# A minibinder against the lactose-specific EIIB domain of Staphylococcus aureus

The surface covered by the binder consisted of a glycine-rich loop, a second loop bearing proline and glutamine, and a helical patch displaying tyrosine, isoleucine and arginine. It belonged to the type-3 EIIB domain of the lactose-specific EIICB component of the Staphylococcus aureus phosphotransferase system. All structures and effects described here came from computation, with no experimental measurement.

Target sequence: QTNVLVLCAGGGTSGLLANALNKAAEEYHVPVKAAAGGYGAHMDIMKEYQLIILAPQVASNYEDIKQDTDRLGIKLAKTQGAEYIKLTRDGQAALDFVQQQFEN

Starting binder, 89 residues: NLSDKEFDRRIRKILRKYIPKLEKEAKAGSKIARKALRLMRALLKEKNHRAVVHDAIDEIAVVTDEPGISKKVLRIILRFAEGAVDVAN

A model of the two together, with the target as the first chain:
Amino acid sequence: QTNVLVLCAGGGTSGLLANALNKAAEEYHVPVKAAAGGYGAHMDIMKEYQLIILAPQVASNYEDIKQDTDRLGIKLAKTQGAEYIKLTRDGQAALDFVQQQFEN
Amino acid sequence: NLSDKEFDRRIRKILRKYIPKLEKEAKAGSKIARKALRLMRALLKEKNHRAVVHDAIDEIAVVTDEPGISKKVLRIILRFAEGAVDVAN
Repeated sequence: QTNVLVLCAGGGTSGLLANALNKAAEEYHVPVKAAAGGYGAHMDIMKEYQLIILAPQVASNYEDIKQDTDRLGIKLAKTQGAEYIKLTRDGQAALDFVQQQFEN
Repeated sequence: NLSDKEFDRRIRKILRKYIPKLEKEAKAGSKIARKALRLMRALLKEKNHRAVVHDAIDEIAVVTDEPGISKKVLRIILRFAEGAVDVAN
């Protein structure tokens, strides 16, 4: 099972993308489980995940987070606003986005 | 499934929540907030939101890709878009 963490700014929620991923994973029988979290709080739980997706509000922190994710062997992706909103509306596209992060 | 009238009501409610926030940023000088505001005001004037909301959300979300957008304006637009997606689903 691939555990995915979607991070947003602390004052917001990234639940829409995580929900879209979980609904699509169930529908298409893909072993993906997504959770939403706030930037900052991720430091305590990030080792539980194989992929971290940065919502657009925290994408500027990519390089800071990458130091930790590279050390822990965690994949890291960031999203732009239009891309992020498309993924929240299209669960199949969201799953494709996740799977692409693990392609060699 | 929502009736067209209830759908319109929920979309208008979200627009009325976020338009004032963008008006403040546009008054403070944000050209990007002004662009998003024009699109949200156009959507507010529509009589049948179900027919147009997906295209409107897409057009508004593209504004978040504008170079130089502030984090505050980005957050306001994305919160609107997320709320509108939630109603449209």

The binder engaged this surface through helices 3 and 4. On helix 3, His54 and Asp58 met target Arg89, Ala61 lay against target Ile85, and Asp65 hydrogen-bonded to the backbone of target Gly81. Helix 4 spanned the loops and the helical patch, with Leu74 and Leu78 against target Gln57 and Glu82 hydrogen-bonded to target Tyr84. Each variant was made from, and compared with, the best design up to that point, called the current lead.

## The scaffold and the edge near target Thr88 and Arg89

The substitution p.Ala42Lys left computed binding essentially unchanged. Neither alanine nor lysine at this helix 2 position made a lasting contact with the target, and the starting design remained the current lead.

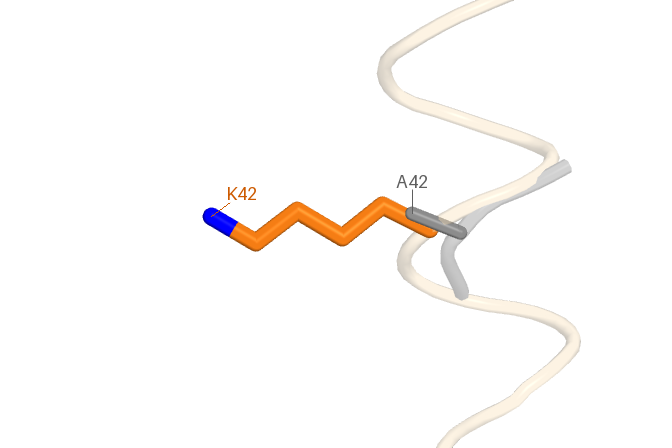
The p.Ala42Lys site, with the old side chain in gray and the new one in orange; target residues, blue in close-ups, are too distant to appear here. Dashes in these pictures mark polar contacts in a single prediction; the description keeps to bonds found in a majority of the models.

With p.Asn89Gln, predicted affinity was higher, and the variant became the current lead. The binder's C-terminal asparagine had only grazed target Thr88, whereas glutamine hydrogen-bonded to that residue's backbone. The extra methylene probably gave the amide the reach it needed.

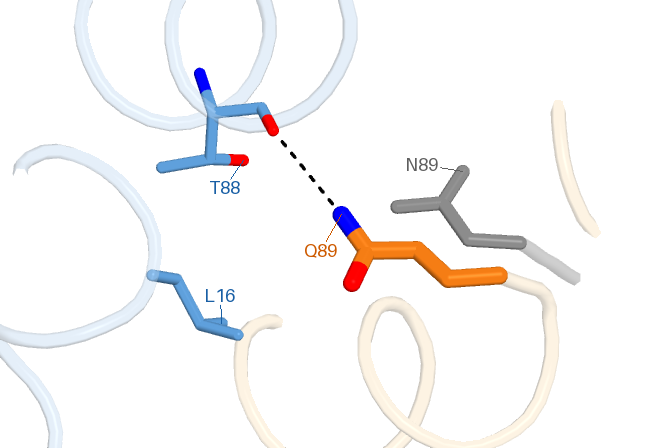
The p.Asn89Gln substitution with target Leu16 and Thr88.

Together, p.Lys13Arg and p.His54Asp were predicted to boost binding slightly, and both were kept. Binder position 13, on helix 1, stayed out of the interface. At position 54, a backbone hydrogen bond to target Arg89 persisted, while the histidine's other hydrogen bond to that residue gave way to a salt bridge. Charge pairing was a plausible source of the gain, although the two substitutions were not separated.

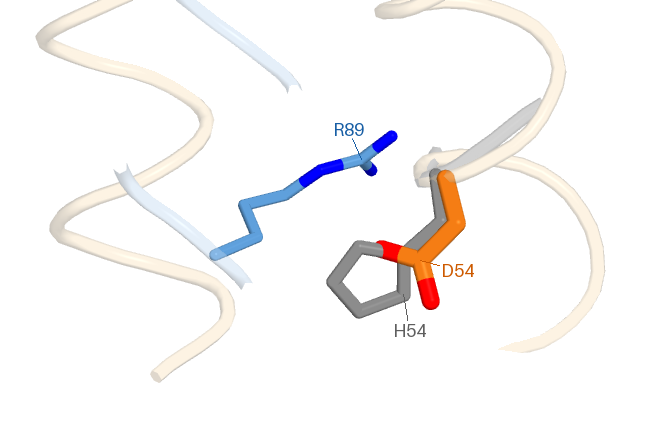
The p.His54Asp substitution with target Arg89.

## The contact faces of helices 3 and 4

Computed binding went down sharply when p.Lys71His was combined with p.Val85Leu, and neither was retained. Binder Lys71 had made marginal contact with target Ser60, and Val85 had rested against target Leu16 and Arg89. The variant could not be placed reliably on the target. Leucine may have crowded the space valine occupied, but an effect of the histidine could not be excluded.

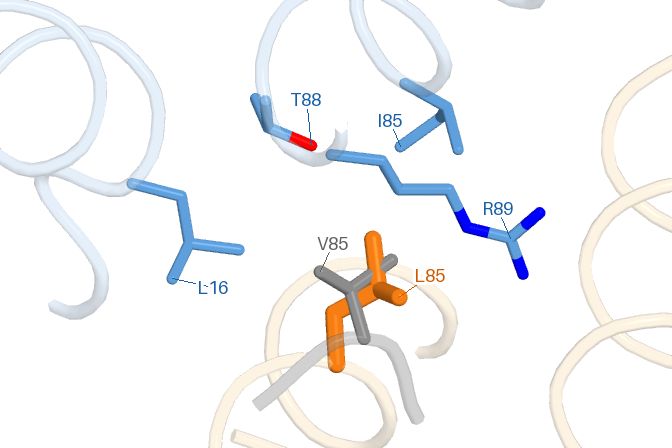
The p.Val85Leu substitution with target Leu16, Ile85, Thr88 and Arg89.

The variant carrying p.Thr64Leu and p.Asp65Tyr was expected to be a much weaker binder and was discarded. In the current lead, Thr64 skimmed target Gly81 and Ala82, and Asp65 hydrogen-bonded to the Gly81 backbone. No dependable complex emerged for the variant. Glycine lets a partner approach the main chain closely, so this spot may have had little room for larger side chains.

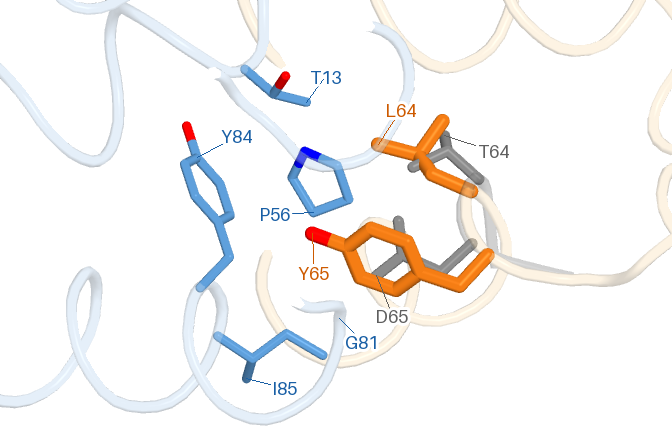
The p.Thr64Leu and p.Asp65Tyr substitutions, with the old binder overlaid on the new pose, near target Thr13, Pro56, Gly81, Tyr84 and Ile85.

The substitution p.Asp58Glu was predicted to diminish binding, so aspartate stayed. Binder Asp58 had formed a salt bridge with target Arg89, which glutamate only brushed, and the hydrogen bond from binder Gln89 to target Thr88 was also lost. Because the charge was unchanged, the result suggested that side-chain length governed this ion pair.

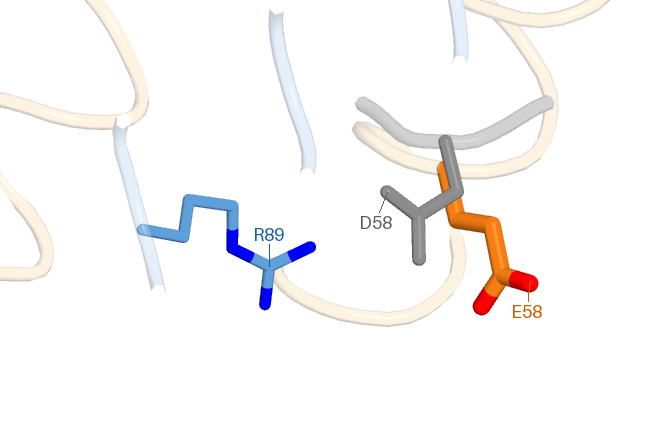
The p.Asp58Glu substitution with target Arg89.

Predicted affinity was far lower with p.Ala81Trp, which was rejected. The methyl group of binder Ala81, on helix 4, had sat against target Ile85. With tryptophan the arrangement of the complex became uncertain, probably because the indole could not fit where the two surfaces met so closely.

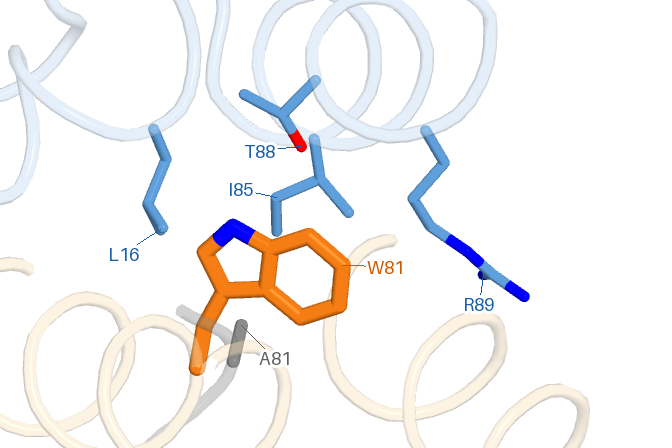
The p.Ala81Trp substitution with target Leu16, Ile85, Thr88 and Arg89.

## Outlying positions and the contact with target Arg89

The pair p.Asn1Ser and p.Ala84Leu raised computed binding and was carried forward. Neither the binder's N-terminal residue nor position 84, on helix 4, held a steady contact with the target before or after. New packing appeared along helix 3, where binder Ile57, Ala61 and Asp65 met target Arg89, Ala82 and Gly81, respectively. The helices may have settled differently, but any such effect was indirect and could not be assigned to either substitution.

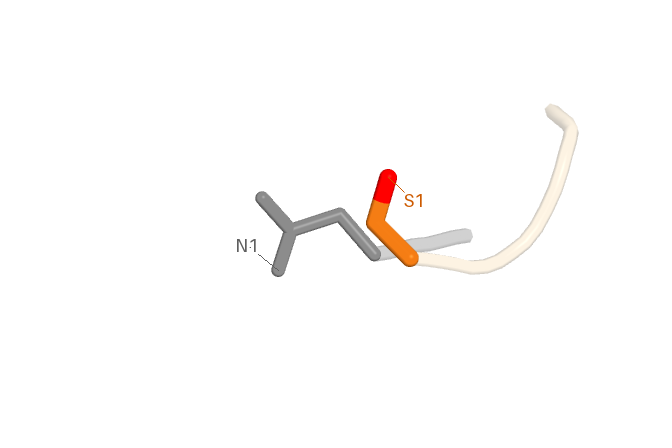
The p.Asn1Ser site, with no target residue near enough to show.

Combining p.Asp54Ser with p.Arg79Glu lowered predicted affinity greatly, and the pair was dropped. Binder Asp54 had formed a salt bridge with target Arg89, and binder Arg79 had hydrogen-bonded to the backbone of target Gly10 and Gly11. Neither replacement maintained a contact, and the binder adopted a different pose. Serine lacks the negative charge and glutamate cannot donate hydrogen bonds as arginine does, so either change could have contributed.

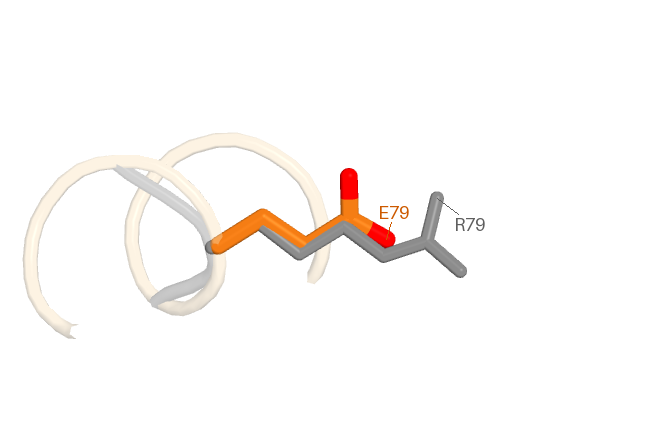
The p.Arg79Glu site, with the old binder overlaid on the new pose and no target residue within drawing range.

On its own, p.Asp54Asn made little difference to computed binding, and the current lead kept aspartate. Asparagine replaced the salt bridge to target Arg89 with a hydrogen bond, while helix 4 gained some contacts and lost others. A full negative charge therefore seemed dispensable here when a polar group of similar shape still reached the arginine.

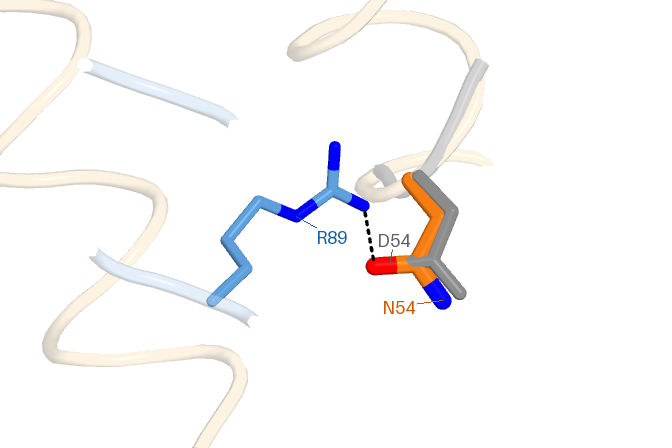
The p.Asp54Asn substitution with target Arg89.

Predicted affinity stayed about level with p.Met40Leu, which was not adopted. This exchange of similar hydrophobic residues lay on helix 2, where neither engaged the target.

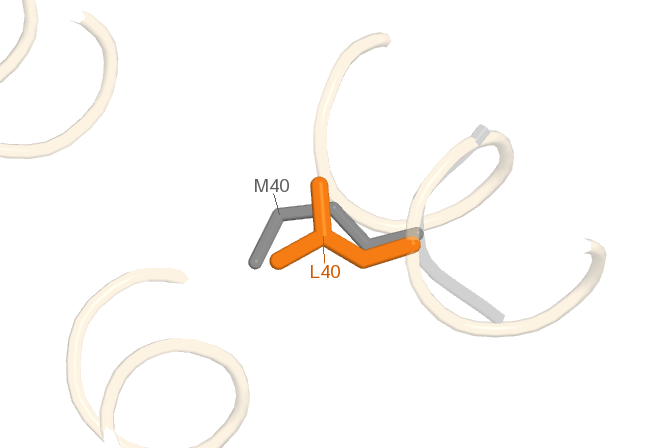
The p.Met40Leu site, with no target residue near enough to show.

The p.Asp54Phe variant was expected to be a far weaker binder and was set aside. Phenylalanine removed the carboxylate that had paired with target Arg89, and the binder no longer had a well-defined position. Since histidine and asparagine had both been accommodated, the likely difficulty was a bulky ring with no hydrogen-bonding group.

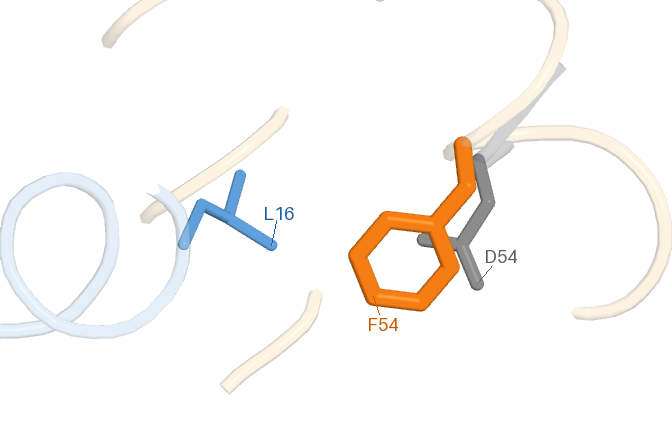
The p.Asp54Phe substitution, with the old binder overlaid on the new pose, near target Leu16.

## The target's Pro56 loop and helical patch

With p.Asp8Ser and p.Leu74Phe, computed binding fell steeply, and the current lead stood. Binder position 8, on helix 1, had no regular contact in either form. Phe74 preserved leucine's contacts with target Pro56 and Gln57 and also reached Gly81. However, binder Lys71 lost its hydrogen bond to target Ser60, and binder Asp65 and Arg75 lost their packing against target Gly81 and Ala9. The ring may have displaced its neighbours, though it was not tested alone.

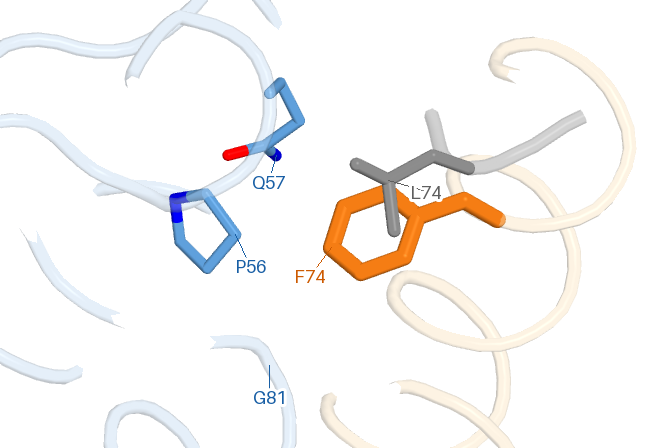
The p.Leu74Phe substitution with target Pro56, Gln57 and Gly81.

The combination of p.Pro20Lys and p.Asp54Phe was predicted to diminish binding severely and was not kept. Binder Pro20, on helix 1, had been outside the interface, whereas Asp54 had paired with target Arg89. No trustworthy placement was found. Phenylalanine alone had already produced this result, and the lysine did not rescue it.

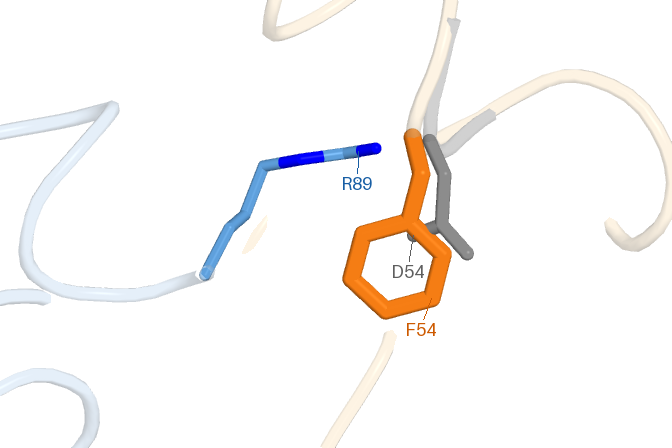
The p.Asp54Phe substitution, with the old binder overlaid on the new pose, near target Arg89.

Introducing p.Thr64Tyr with p.Asp86Tyr gave a much lower predicted affinity, and both were rejected. Binder Thr64 had lightly touched target Gly81, Ala82 and Ile85, and binder Asp86 had just reached target Leu16. The variant's binding mode was unresolved. One or both of these rim positions may have lacked space for an aromatic ring.

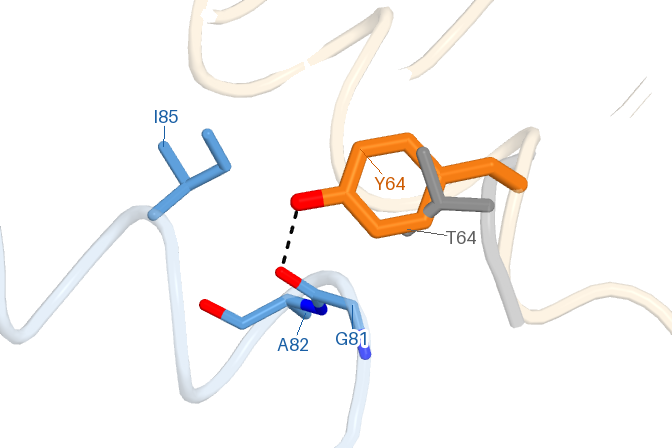
The p.Thr64Tyr substitution with target Gly81, Ala82 and Ile85.

Computed binding went down with p.Ile57Gln and p.Ala81Leu, so neither was carried forward. Binder Gln57 hydrogen-bonded to target Arg89 in place of isoleucine's packing, and Leu81 still lay against target Ile85. The losses included the salt bridge from binder Asp54 to target Arg89 and the hydrogen bond from binder Lys71 to target Ser60. Glutamine may have competed for the arginine, or leucine may have nudged helix 4 outward.

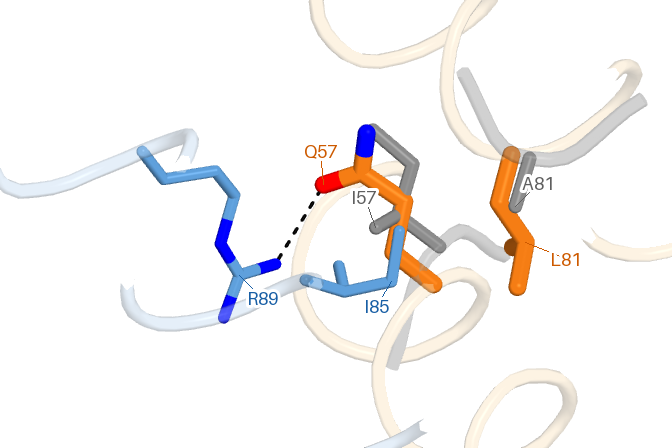
The p.Ile57Gln and p.Ala81Leu substitutions with target Ile85 and Arg89.

## The flank of helix 3 and the loop contacts of helix 4

The p.Glu59Lys variant was expected to be a slightly stronger binder and became the current lead. Neither residue at this helix 3 position made a persistent contact with the target, so the contacts did not explain the gain. Reversing the charge may have eased repulsion from nearby acidic binder residues.

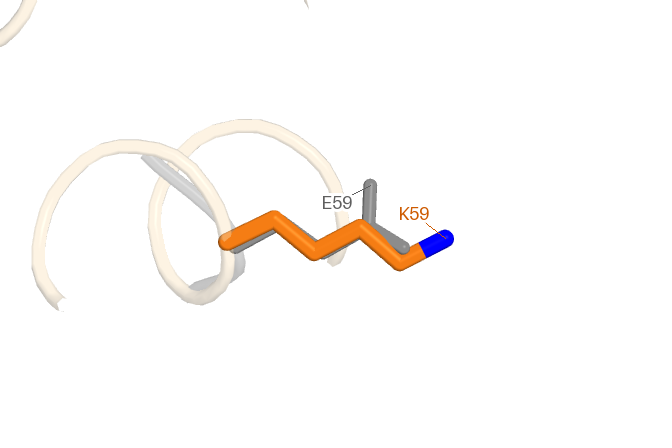
The p.Glu59Lys site, with no target residue near enough to show.

Together, p.Arg75Lys and p.Leu78Val left predicted affinity about the same and were not adopted. Binder Arg75 had hydrogen-bonded to the backbone of target Gly10, whereas lysine lay against target Gln57. Binder Val78 kept leucine's contacts with target Pro56 and Gln57 but traded Ile85 for Tyr84. These conservative changes appeared to redistribute contacts with little net effect.

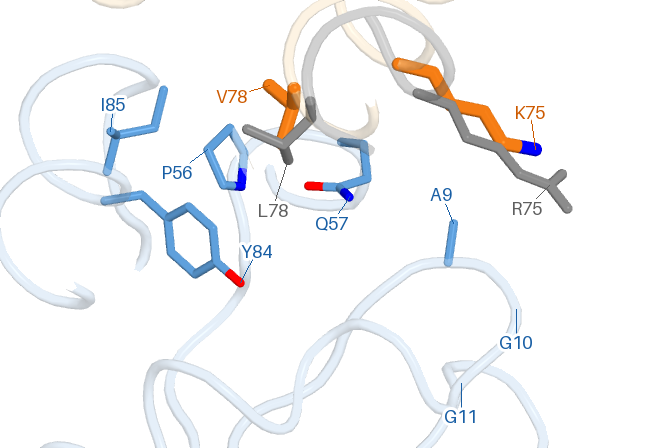
The p.Arg75Lys and p.Leu78Val substitutions with target residues including Gly10, Pro56, Gln57, Tyr84 and Ile85.

The pair p.Lys71His and p.Glu82Trp caused a large drop in computed binding and was discarded. Binder Lys71 had only skirted target Gln57, Ser60 and Asn61, but Glu82 had hydrogen-bonded to target Ser14 and Tyr84. In the variant's altered pose, His71 had no stable partner, and Trp82 met target Ile85, Thr88 and Arg89. Losing a carboxylate suited to that polar site may have unseated the helix. However, His71 appeared only in variants with much lower predicted affinity, so it remained a possible cause.

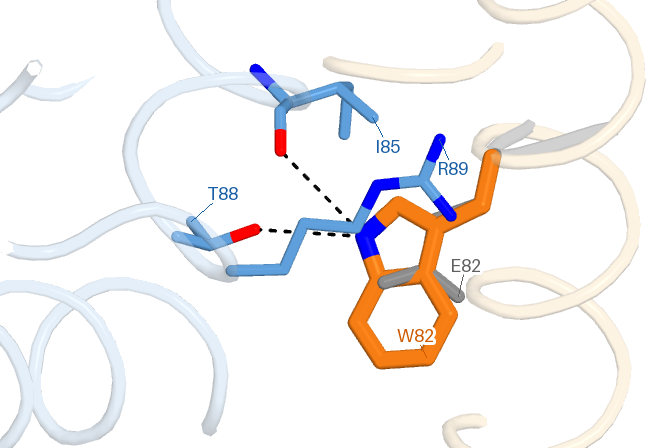
The p.Glu82Trp substitution, with the old binder overlaid on the new pose, near target Ile85, Thr88 and Arg89.

## The whole interface

The best design carried p.Asn1Ser, p.Lys13Arg, p.His54Asp, p.Glu59Lys, p.Ala84Leu and p.Asn89Gln. Its predicted affinity was far higher than that of the starting binder, and its interface was modelled with confidence.

Final sequence: SLSDKEFDRRIRRILRKYIPKLEKEAKAGSKIARKALRLMRALLKEKNHRAVVDDAIDKIAVVTDEPGISKKVLRIILRFAEGLVDVAQ

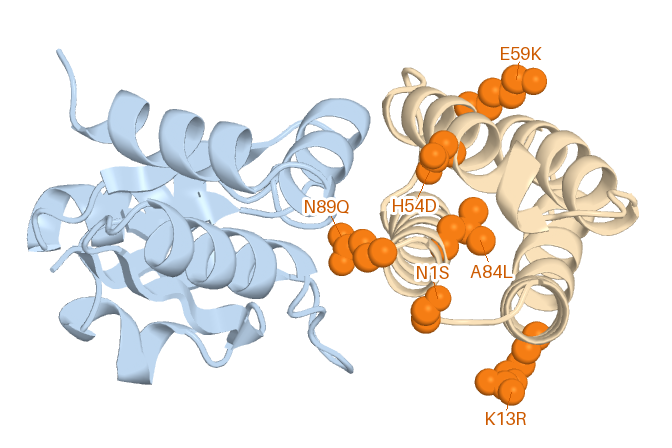
The final complex, with the target in pale blue, the binder in pale orange and the side chains that differ from the start as orange spheres.

The predictions favored a binder that surrounded target Arg89 with aspartate at position 58, aspartate or asparagine at 54, and the nonpolar Ile57 and Val85. Small alanines at binder positions 61 and 81 suited the close approach to target Ile85, while aliphatic residues at 74 and 78 covered target Pro56 and Gln57. Much of the polar recognition involved the target's backbone: binder Asp65 met Gly81 and Ala82, binder Arg75 and Arg79 met the glycine-rich loop, and binder Gln89 reached Thr88. Binder Glu82 added hydrogen bonds to target Ser14 and Tyr84.

The predictions disfavored phenylalanine at binder position 54, tryptophan at 81 and the longer glutamate at 58. Aromatic residues at 64, 65, 74, 82 and 86, histidine at 71, leucine at 81 or 85, glutamine at 57, serine at 54 and charge reversal at 79 also warranted caution, although that evidence came only from paired substitutions. Overall, the modelled surface preferred compact packing and polar groups of suitable reach to added bulk at the interface.